# Refining a nanobody against a bacterial DUF4258 protein

An exposed isoleucine near the end of a helix lay at the heart of the site on the target, a bacterial DUF4258 domain-containing protein.

Target sequence: MISTKEVREAIEYGKIIKDYPDDKYGPSCLIYGKTTHGRPIHIHCSYPTRPLIKIITVYEPDPALWINFEIRR

Starting nanobody sequence: QVQLQESGGGLVQAGGSLRLSCAASGSTISTYIVGWYRQAPGKQRELVAVIFIGLTFYADSVKGRFTISRDNAKNTVYLQMDSLRPEDTAVYYCNARNMRDPSLNYWGQGTQVTVSS

Predicted complex (target, then binder):
Amino acid sequence: MISTKEVREAIEYGKIIKDYPDDKYGPSCLIYGKTTHGRPIHIHCSYPTRPLIKIITVYEPDPALWINFEIRR
Amino acid sequence: QVQLQESGGGLVQAGGSLRLSCAASGSTISTYIVGWYRQAPGKQRELVAVIFIGLTFYADSVKGRFTISRDNAKNTVYLQMDSLRPEDTAVYYCNARNMRDPSLNYWGQGTQVTVSS
């Protein structure tokens, strides 16, 4: 549904909007970015201090849950 | 104030290899998103590779041939370029951008890579 190209675009021009230092997956963050066609994408990824960083999930943010795709209601 | 200095460019025969370095001074860029971009004469600048902590992405045209990596102890990001082709000829630029503060966005001056047949 969300392509690898879209994920790259969202990361390339995106920003971290939330940190989850105590996430069950280890420390993680939420990245918000838009594709070149304006599609808003959230990327939840871990950034542990040592092994592989992982993309946990990628989704299009629900505007009912997010103000301007950045601030949780 | 971050200053980025690219190095490692030069002339190489097709099929050869080069390793580009992007050394940062002024502040640590270990948590920045760092990218290599290239611009050939008469063309738009294009993304080559990006690294954010341990996540890496590559343009389709270089996937499998180029490798981006990071050495945080040296505050340096590398682009290993193997199996070079004449179409890889360009000026290569390093970009470092803070994922939490968009005003912290820095470019190097570029390094020329020329691949002869």
């Amino acid at each position: 549904m969300i392509s690898t190209k879209e994920v790259r675009e969202a990361i390339e021009y995106g920003k971290i909007i939330k940190d989850y230092p105590d996430d069950k997956y280890g420390p993680s963050c939420l990245i918000y970015g838009k594709t070149t066609h304006g599609r808003p994408i959230h990327i939840h990824c871990s950034y542990p201090t040592r092994p592989l960083i992982k993309i946990i999930t990628v989704y299009e943010p629900d505007p009912a849950l997010w103000i301007n795709f950045e601030i949780r209601r | 104030q971050v200053q980025l200095q690219e190095s490692g460019g030069g002339l190489v025969q097709a099929g050869g290899s080069l390793r580009l370095s992007c050394a940062a001074s002024g502040s640590t860029i270990s948590t920045y998103i760092v990218g290599w971009y290239r611009q050939a004469p008469g063309k738009q600048r294009e993304l080559v590779a990006v690294i954010f902590i341990g996540l890496t992405f590559y343009a389709d045209s270089v996937k499998g041939r180029f490798t981006i990596s990071r050495d945080n102890a040296k505050n340096t990001v590398y682009l290993q370029m193997d199996s070079l082709r004449p179409e890889d000829t360009a000026v290569y630029y390093c970009n470092a951008r803070n994922m939490r503060d968009p005003s912290l966005n820095y470019w190097g001056q570029g390094t020329q890579v020329t691949v002869s047949s």

That isoleucine was the target's I11. The binder's CDR3 reached over the end of the helix to the following strand, while CDR2 extended toward the target's C45 and Y47. Residues are numbered sequentially along each chain, without an antibody numbering scheme. All structures and outcomes here are a model's predictions, plausible but untested by experiment. Each round was made from, and compared with, the best design so far, called the incumbent.

Round 1. R97Q changed a CDR3 arginine that hydrogen-bonded to the target backbone at I11, E12 and G14 and lay against Y13. Predicted affinity fell sharply, and the starting design remained the incumbent. The variant could not be placed reliably, perhaps because glutamine lacked the reach and charge to engage the carbonyls at the helix end.

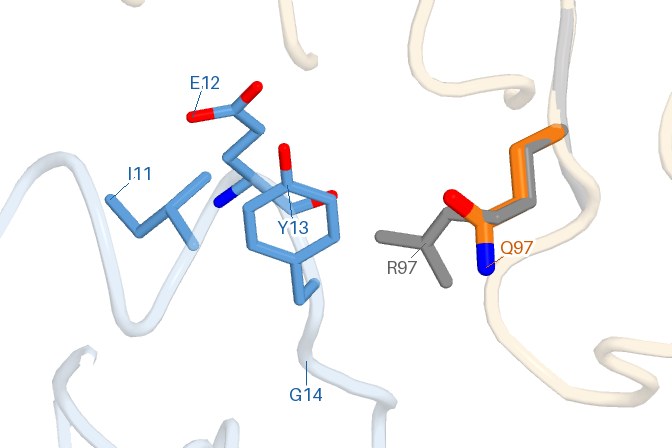
R97Q is overlaid on the earlier design's pose, with the old side chain gray, the new one orange and target residues I11, E12, Y13 and G14 blue. Only one of the repeated predictions is pictured each time, with dashes for its possible hydrogen bonds; a bond that most other predictions lack is treated as absent in the text.

Round 2. I33A shortened a CDR1 side chain that touched the target's I11 and E12. Predicted binding was stronger, and the change was kept. A33 made no lasting contact, but the binder's F52 now reached target I11, and its F57 reached target T4. Removing bulk probably let these rings settle closer.

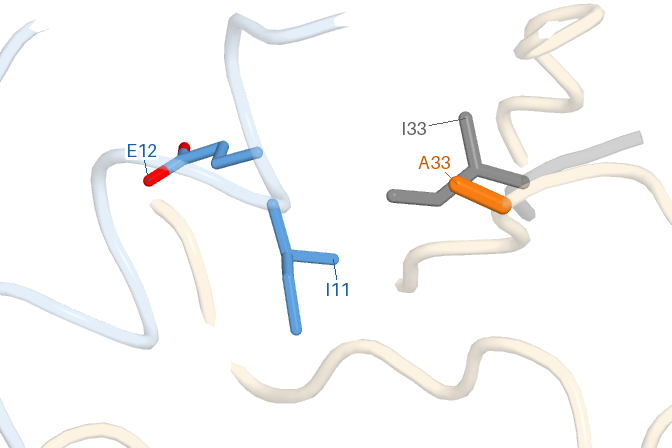
I33A is shown with target residues I11 and E12.

Round 3. F57I replaced the CDR2 ring lying along the target helix at T4, V7, R8 and I11. Predicted affinity decreased, so F57 stayed. Isoleucine retained only R8 and I11, and the binder's F52 lost I11. A short, branched chain apparently covered too little of the helix.

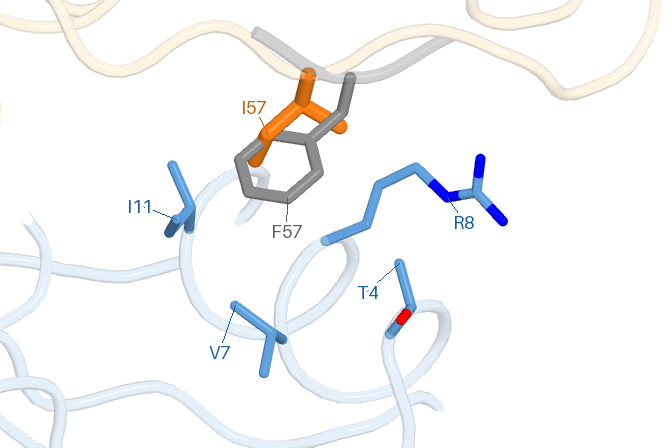
F57I is shown with target residues T4, V7, R8 and I11.

Round 4. I53L altered a CDR2 residue resting on the target's Y47 and P48. Predicted affinity was essentially unchanged, and the incumbent stood. Leucine met the same loop residues, suggesting that the position of the branch mattered little.

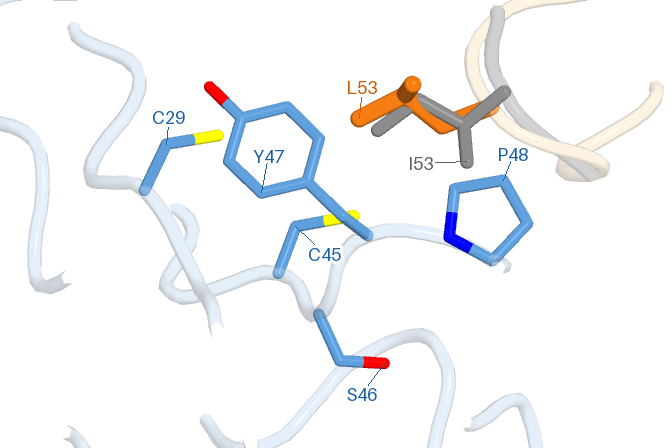
I53L appears beside target residues Y47 and P48.

Round 5. R97Y put an aromatic ring in place of the arginine bonded to the end of the target helix. The variant was a much poorer predicted binder and was dropped. No dependable complex emerged. A rigid phenol presumably could not reproduce arginine's fan of hydrogen bond donors.

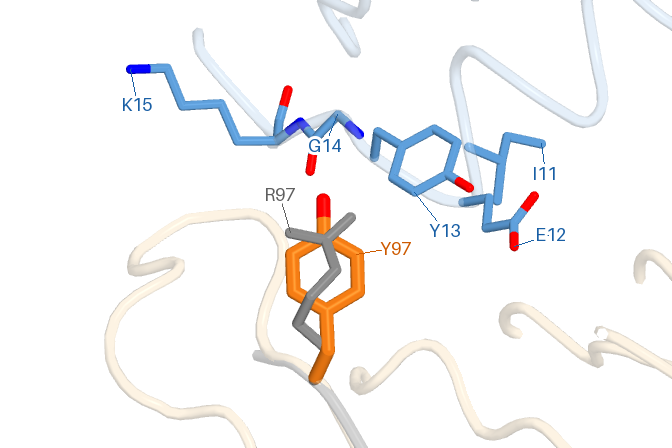
R97Y is overlaid on the earlier pose, near target residues I11 through K15.

Round 6. F57M exchanged the ring spanning target T4 to I11 for a flexible chain. Predicted binding was weaker, and the change was discarded. Methionine touched just V7 and R8, while the binder's F52 again lost target I11. Hydrophobicity alone seemed insufficient here.

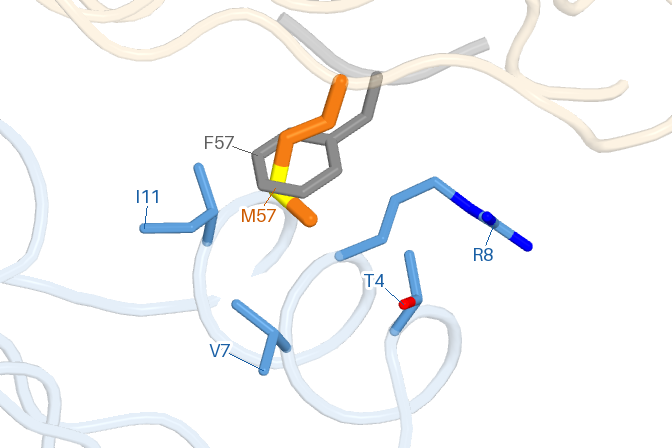
F57M appears with target residues T4, V7, R8 and I11.

Round 7. F57Y added a hydroxyl to the same helix-covering ring. Predicted affinity fell steeply, leaving the incumbent in place. The binding geometry was uncertain, so contacts could not explain the loss. The hydroxyl may have been crowded, or buried without a partner.

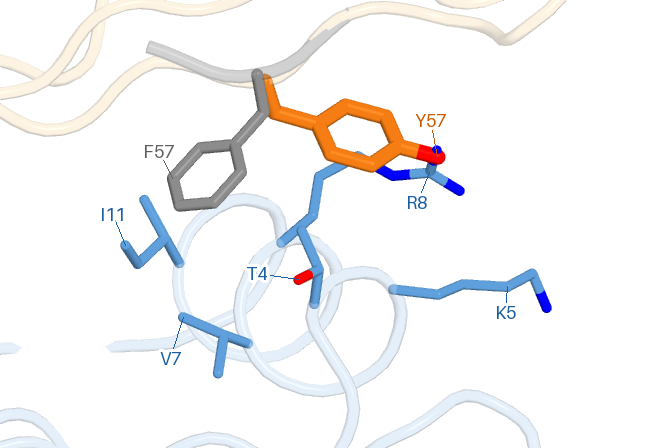
F57Y is overlaid on the earlier pose, near target residues T4, V7, R8 and I11.

Round 8. F52M removed a CDR2 ring nestled against the target's I11, I16 and I31. This was predicted to impair binding severely and was not kept. The variant had no well-defined placement. These isoleucines may have needed a broad, rigid partner.

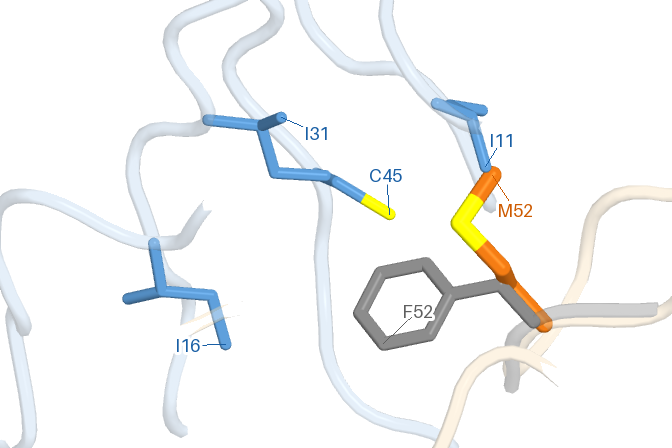
F52M is overlaid on the earlier pose, near target residues I11, I16 and I31.

Round 9. G54Y introduced a large side chain at a CDR2 glycine that only grazed the target's K54. Predicted affinity rose, making this variant the incumbent. Tyrosine hydrogen-bonded to the backbone and side chain of target S46 and packed against S46, P48, K54 and I56. The binder's L55 shifted from target K54 and I55 to I56, and its F52 lost target I16. The newly covered surface probably outweighed those losses.

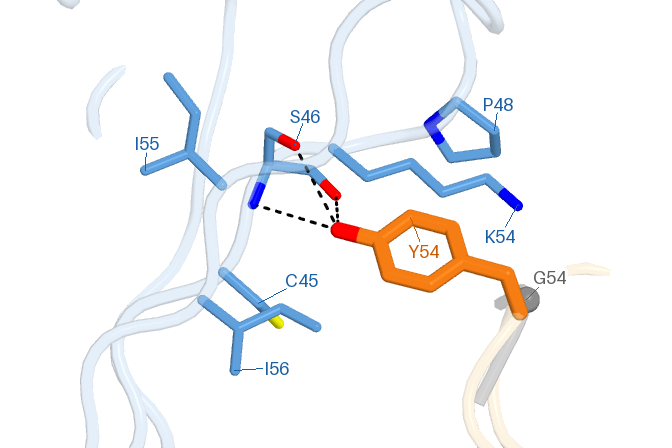
G54Y is shown with target residues S46, P48, K54 and I56.

Round 10. V50L lengthened a CDR2 residue that scarcely reached the target's R8 and I11. The result was a better predicted binder, and V50L joined I33A/G54Y in the incumbent. Leucine rested on target I11 and E12, and the binder's M99 also gained I11. The extra carbon likely filled a gap beside the helix.

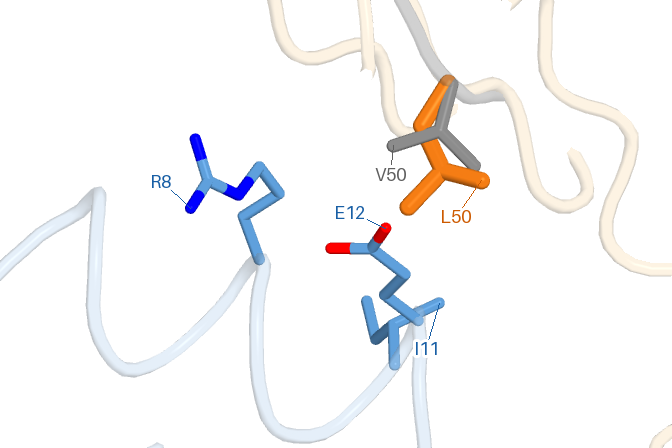
V50L is shown with target residues R8, I11 and E12.

Round 11. Y54G took away the tyrosine that engaged the target's S46, P48, K54 and I56. Predicted affinity decreased, so Y54 was retained. Glycine held no stable contact, although the binder's L55 regained target I55. The reversal suggested that the ring still contributed after V50L.

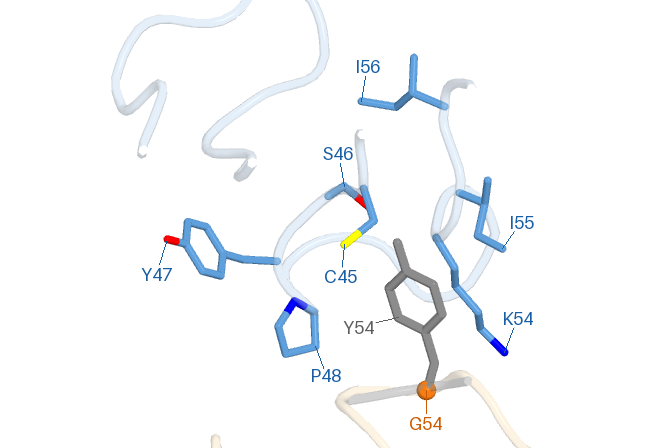
Y54G appears with target residues S46, P48, K54 and I56.

Round 12. F57E placed an acid where phenylalanine covered target T4, V7, R8 and I11. Predicted binding was weaker, and the incumbent held. Glutamate touched only R8, which also hydrogen-bonded to the backbone of binder Y58. Target I11 gained the binder's L55 but lost F52 and M99. An opposite charge near R8 apparently did not repay the lost packing.

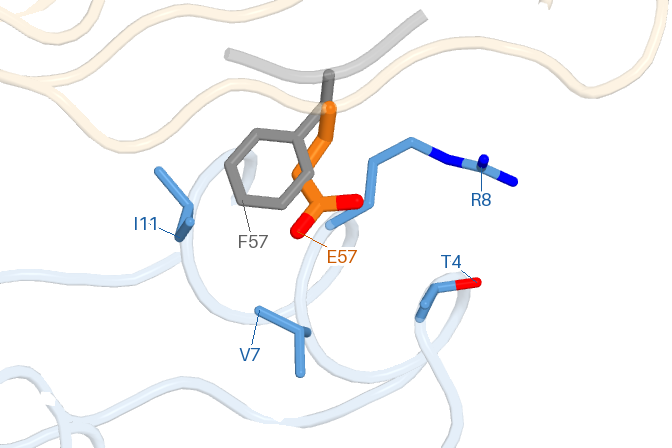
F57E is shown with target residues T4, V7, R8 and I11.

Round 13. F52V shrank the side chain bridging the target's I11 and I31. A large fall in predicted affinity ruled it out. Valine kept I11 but missed I31, and among other shifts the binder's L47 lost target R8. Valine was probably too short to span helix and strand.

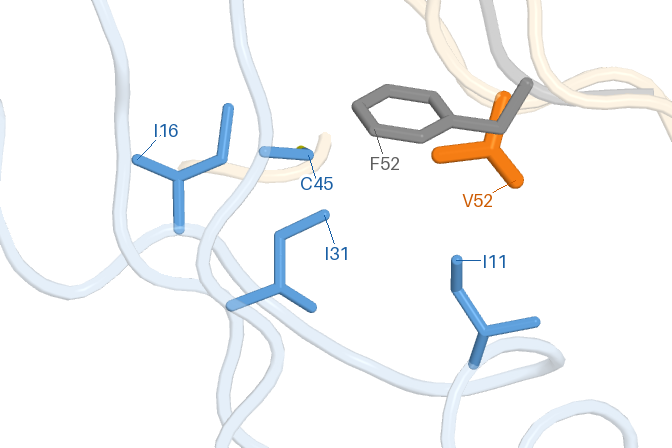
F52V appears with target residues I11, I16, I31 and C45.

Round 14. R97N substituted a short amide for the arginine bonded to the target backbone at I11, E12 and G14. Predicted binding was far weaker, and R97 stayed. Asparagine merely brushed E12, Y13 and G14, without those hydrogen bonds. As with glutamine and tyrosine, polarity seemed no substitute for a long, positively charged donor.

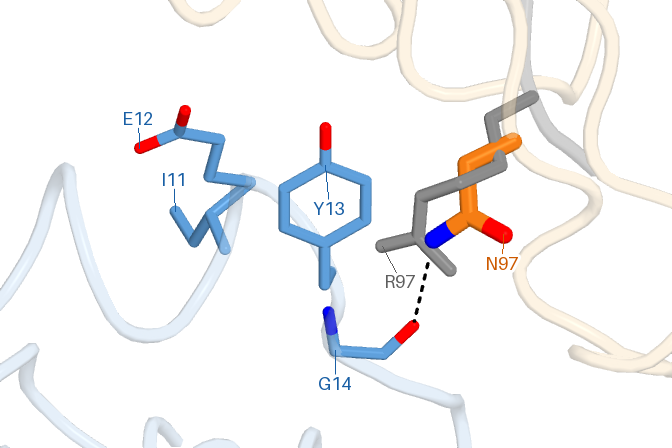
R97N is shown with target residues I11 through G14.

Round 15. F57R brought a positive charge to the position facing target T4, V7, R8 and I11. Predicted affinity decreased greatly, and the change was rejected. No trustworthy arrangement was found. Repulsion from R8 and the cost of burying a charge were possible causes.

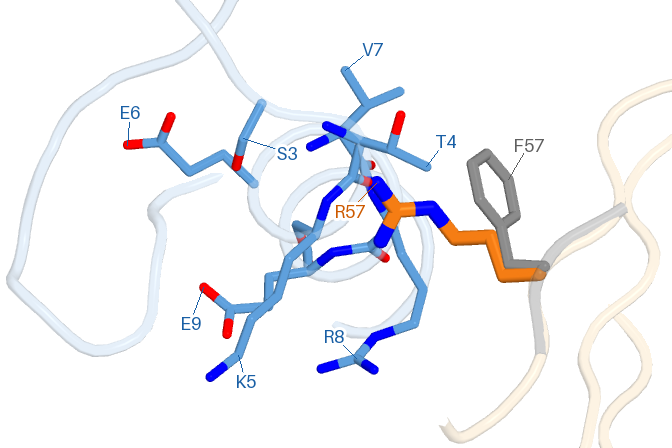
F57R is overlaid on the earlier pose, near target residues S3 through E9.

Round 16. Y54W enlarged the ring that bonded to target S46 and touched P48, K54 and I56. Predicted affinity held about level, so tyrosine remained. Tryptophan also hydrogen-bonded to the S46 backbone and lay against target P48, K54, I55 and I56. This patch seemed roomy enough for either ring.

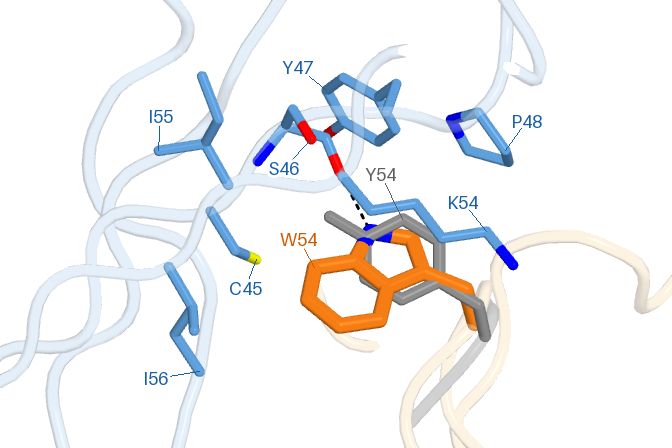
Y54W appears with target residues S46, P48, K54, I55 and I56.

Round 17. Y54F deleted the hydroxyl from the tyrosine bonded to target S46. Predicted binding was about the same, and the incumbent was unchanged. Phenylalanine contacted target S46 and K54 without hydrogen bonds. The benefit at this position therefore probably came mainly from the ring itself.

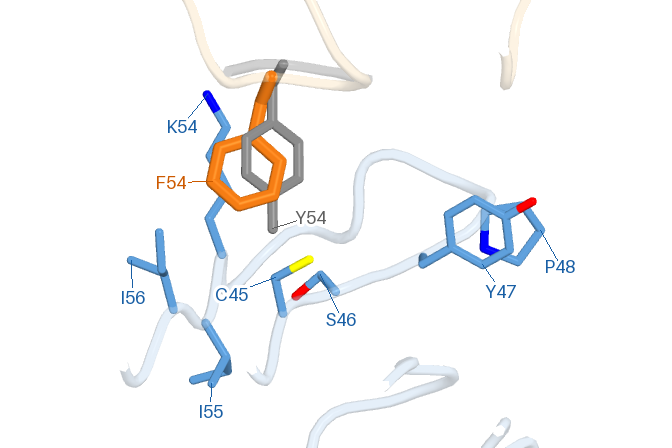
Y54F is shown with target residues S46, P48, K54 and I56.

Round 18. F57L set a smaller hydrophobic residue where the ring met target T4, V7, R8 and I11. It was predicted to impair binding greatly and was set aside. Leucine kept R8 and I11, while the binder's F52 and M99 lost I11. Reduced coverage was a likely cause, though the contacts did not clearly explain why the penalty exceeded that of glutamate.

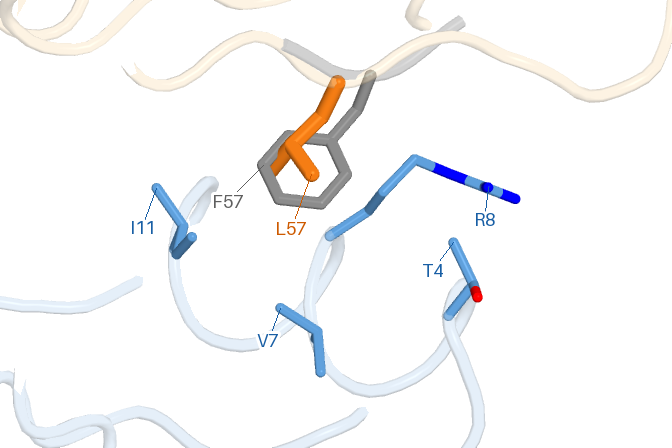
F57L appears with target residues T4, V7, R8 and I11.

Round 19. F52I swapped the ring between target I11 and I31 for a branched chain. Predicted affinity fell heavily, and F52 was retained. Isoleucine reached only I11, while the binder's L47 lost target R8 and its Y54 lost part of its hold on target S46. As with valine, losing the ring appeared to disturb the wider interface.

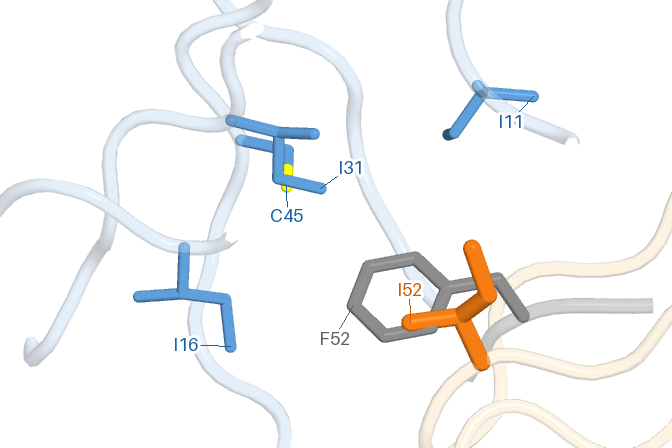
F52I is shown with target residues I11, I16, I31 and C45.

The best design was the incumbent from round 10, carrying I33A/V50L/G54Y. Its predicted binding was far stronger than that of the starting nanobody, and its interface was modelled with confidence.

Final sequence: QVQLQESGGGLVQAGGSLRLSCAASGSTISTYAVGWYRQAPGKQRELVALIFIYLTFYADSVKGRFTISRDNAKNTVYLQMDSLRPEDTAVYYCNARNMRDPSLNYWGQGTQVTVSS

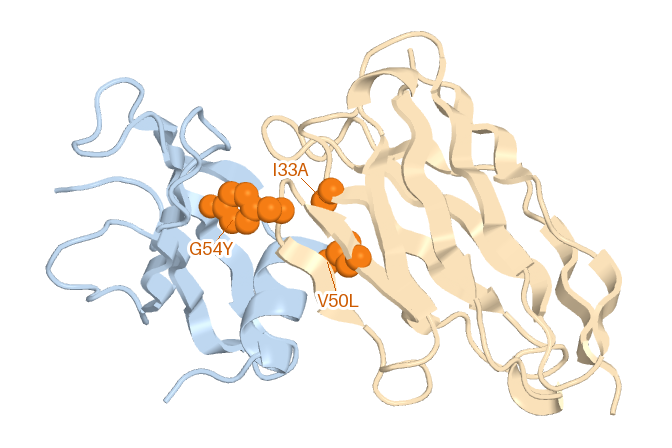
The final complex is shown with the target pale blue, the binder pale orange and the I33A/V50L/G54Y side chains as orange spheres.

The predictions favored a binder that surrounded the target's I11 with hydrophobic side chains and held the helix end with arginine. On the binder, this meant F57 along the helix, F52 reaching across to target I31, L50 beside them and R97 bonded to the target backbone. Position 33 did better with alanine than isoleucine, position 54 preferred any tested aromatic ring to glycine, and position 53 accepted isoleucine or leucine. The binder's Y37, M99 and R100 supplied, respectively, a hydrogen bond to target E12, backbone pairing with I16 and a salt bridge to D19, though none was varied. The changes to avoid were replacements of F52, F57 or R97, since every one tried lowered predicted affinity, even the addition of a hydroxyl to F57.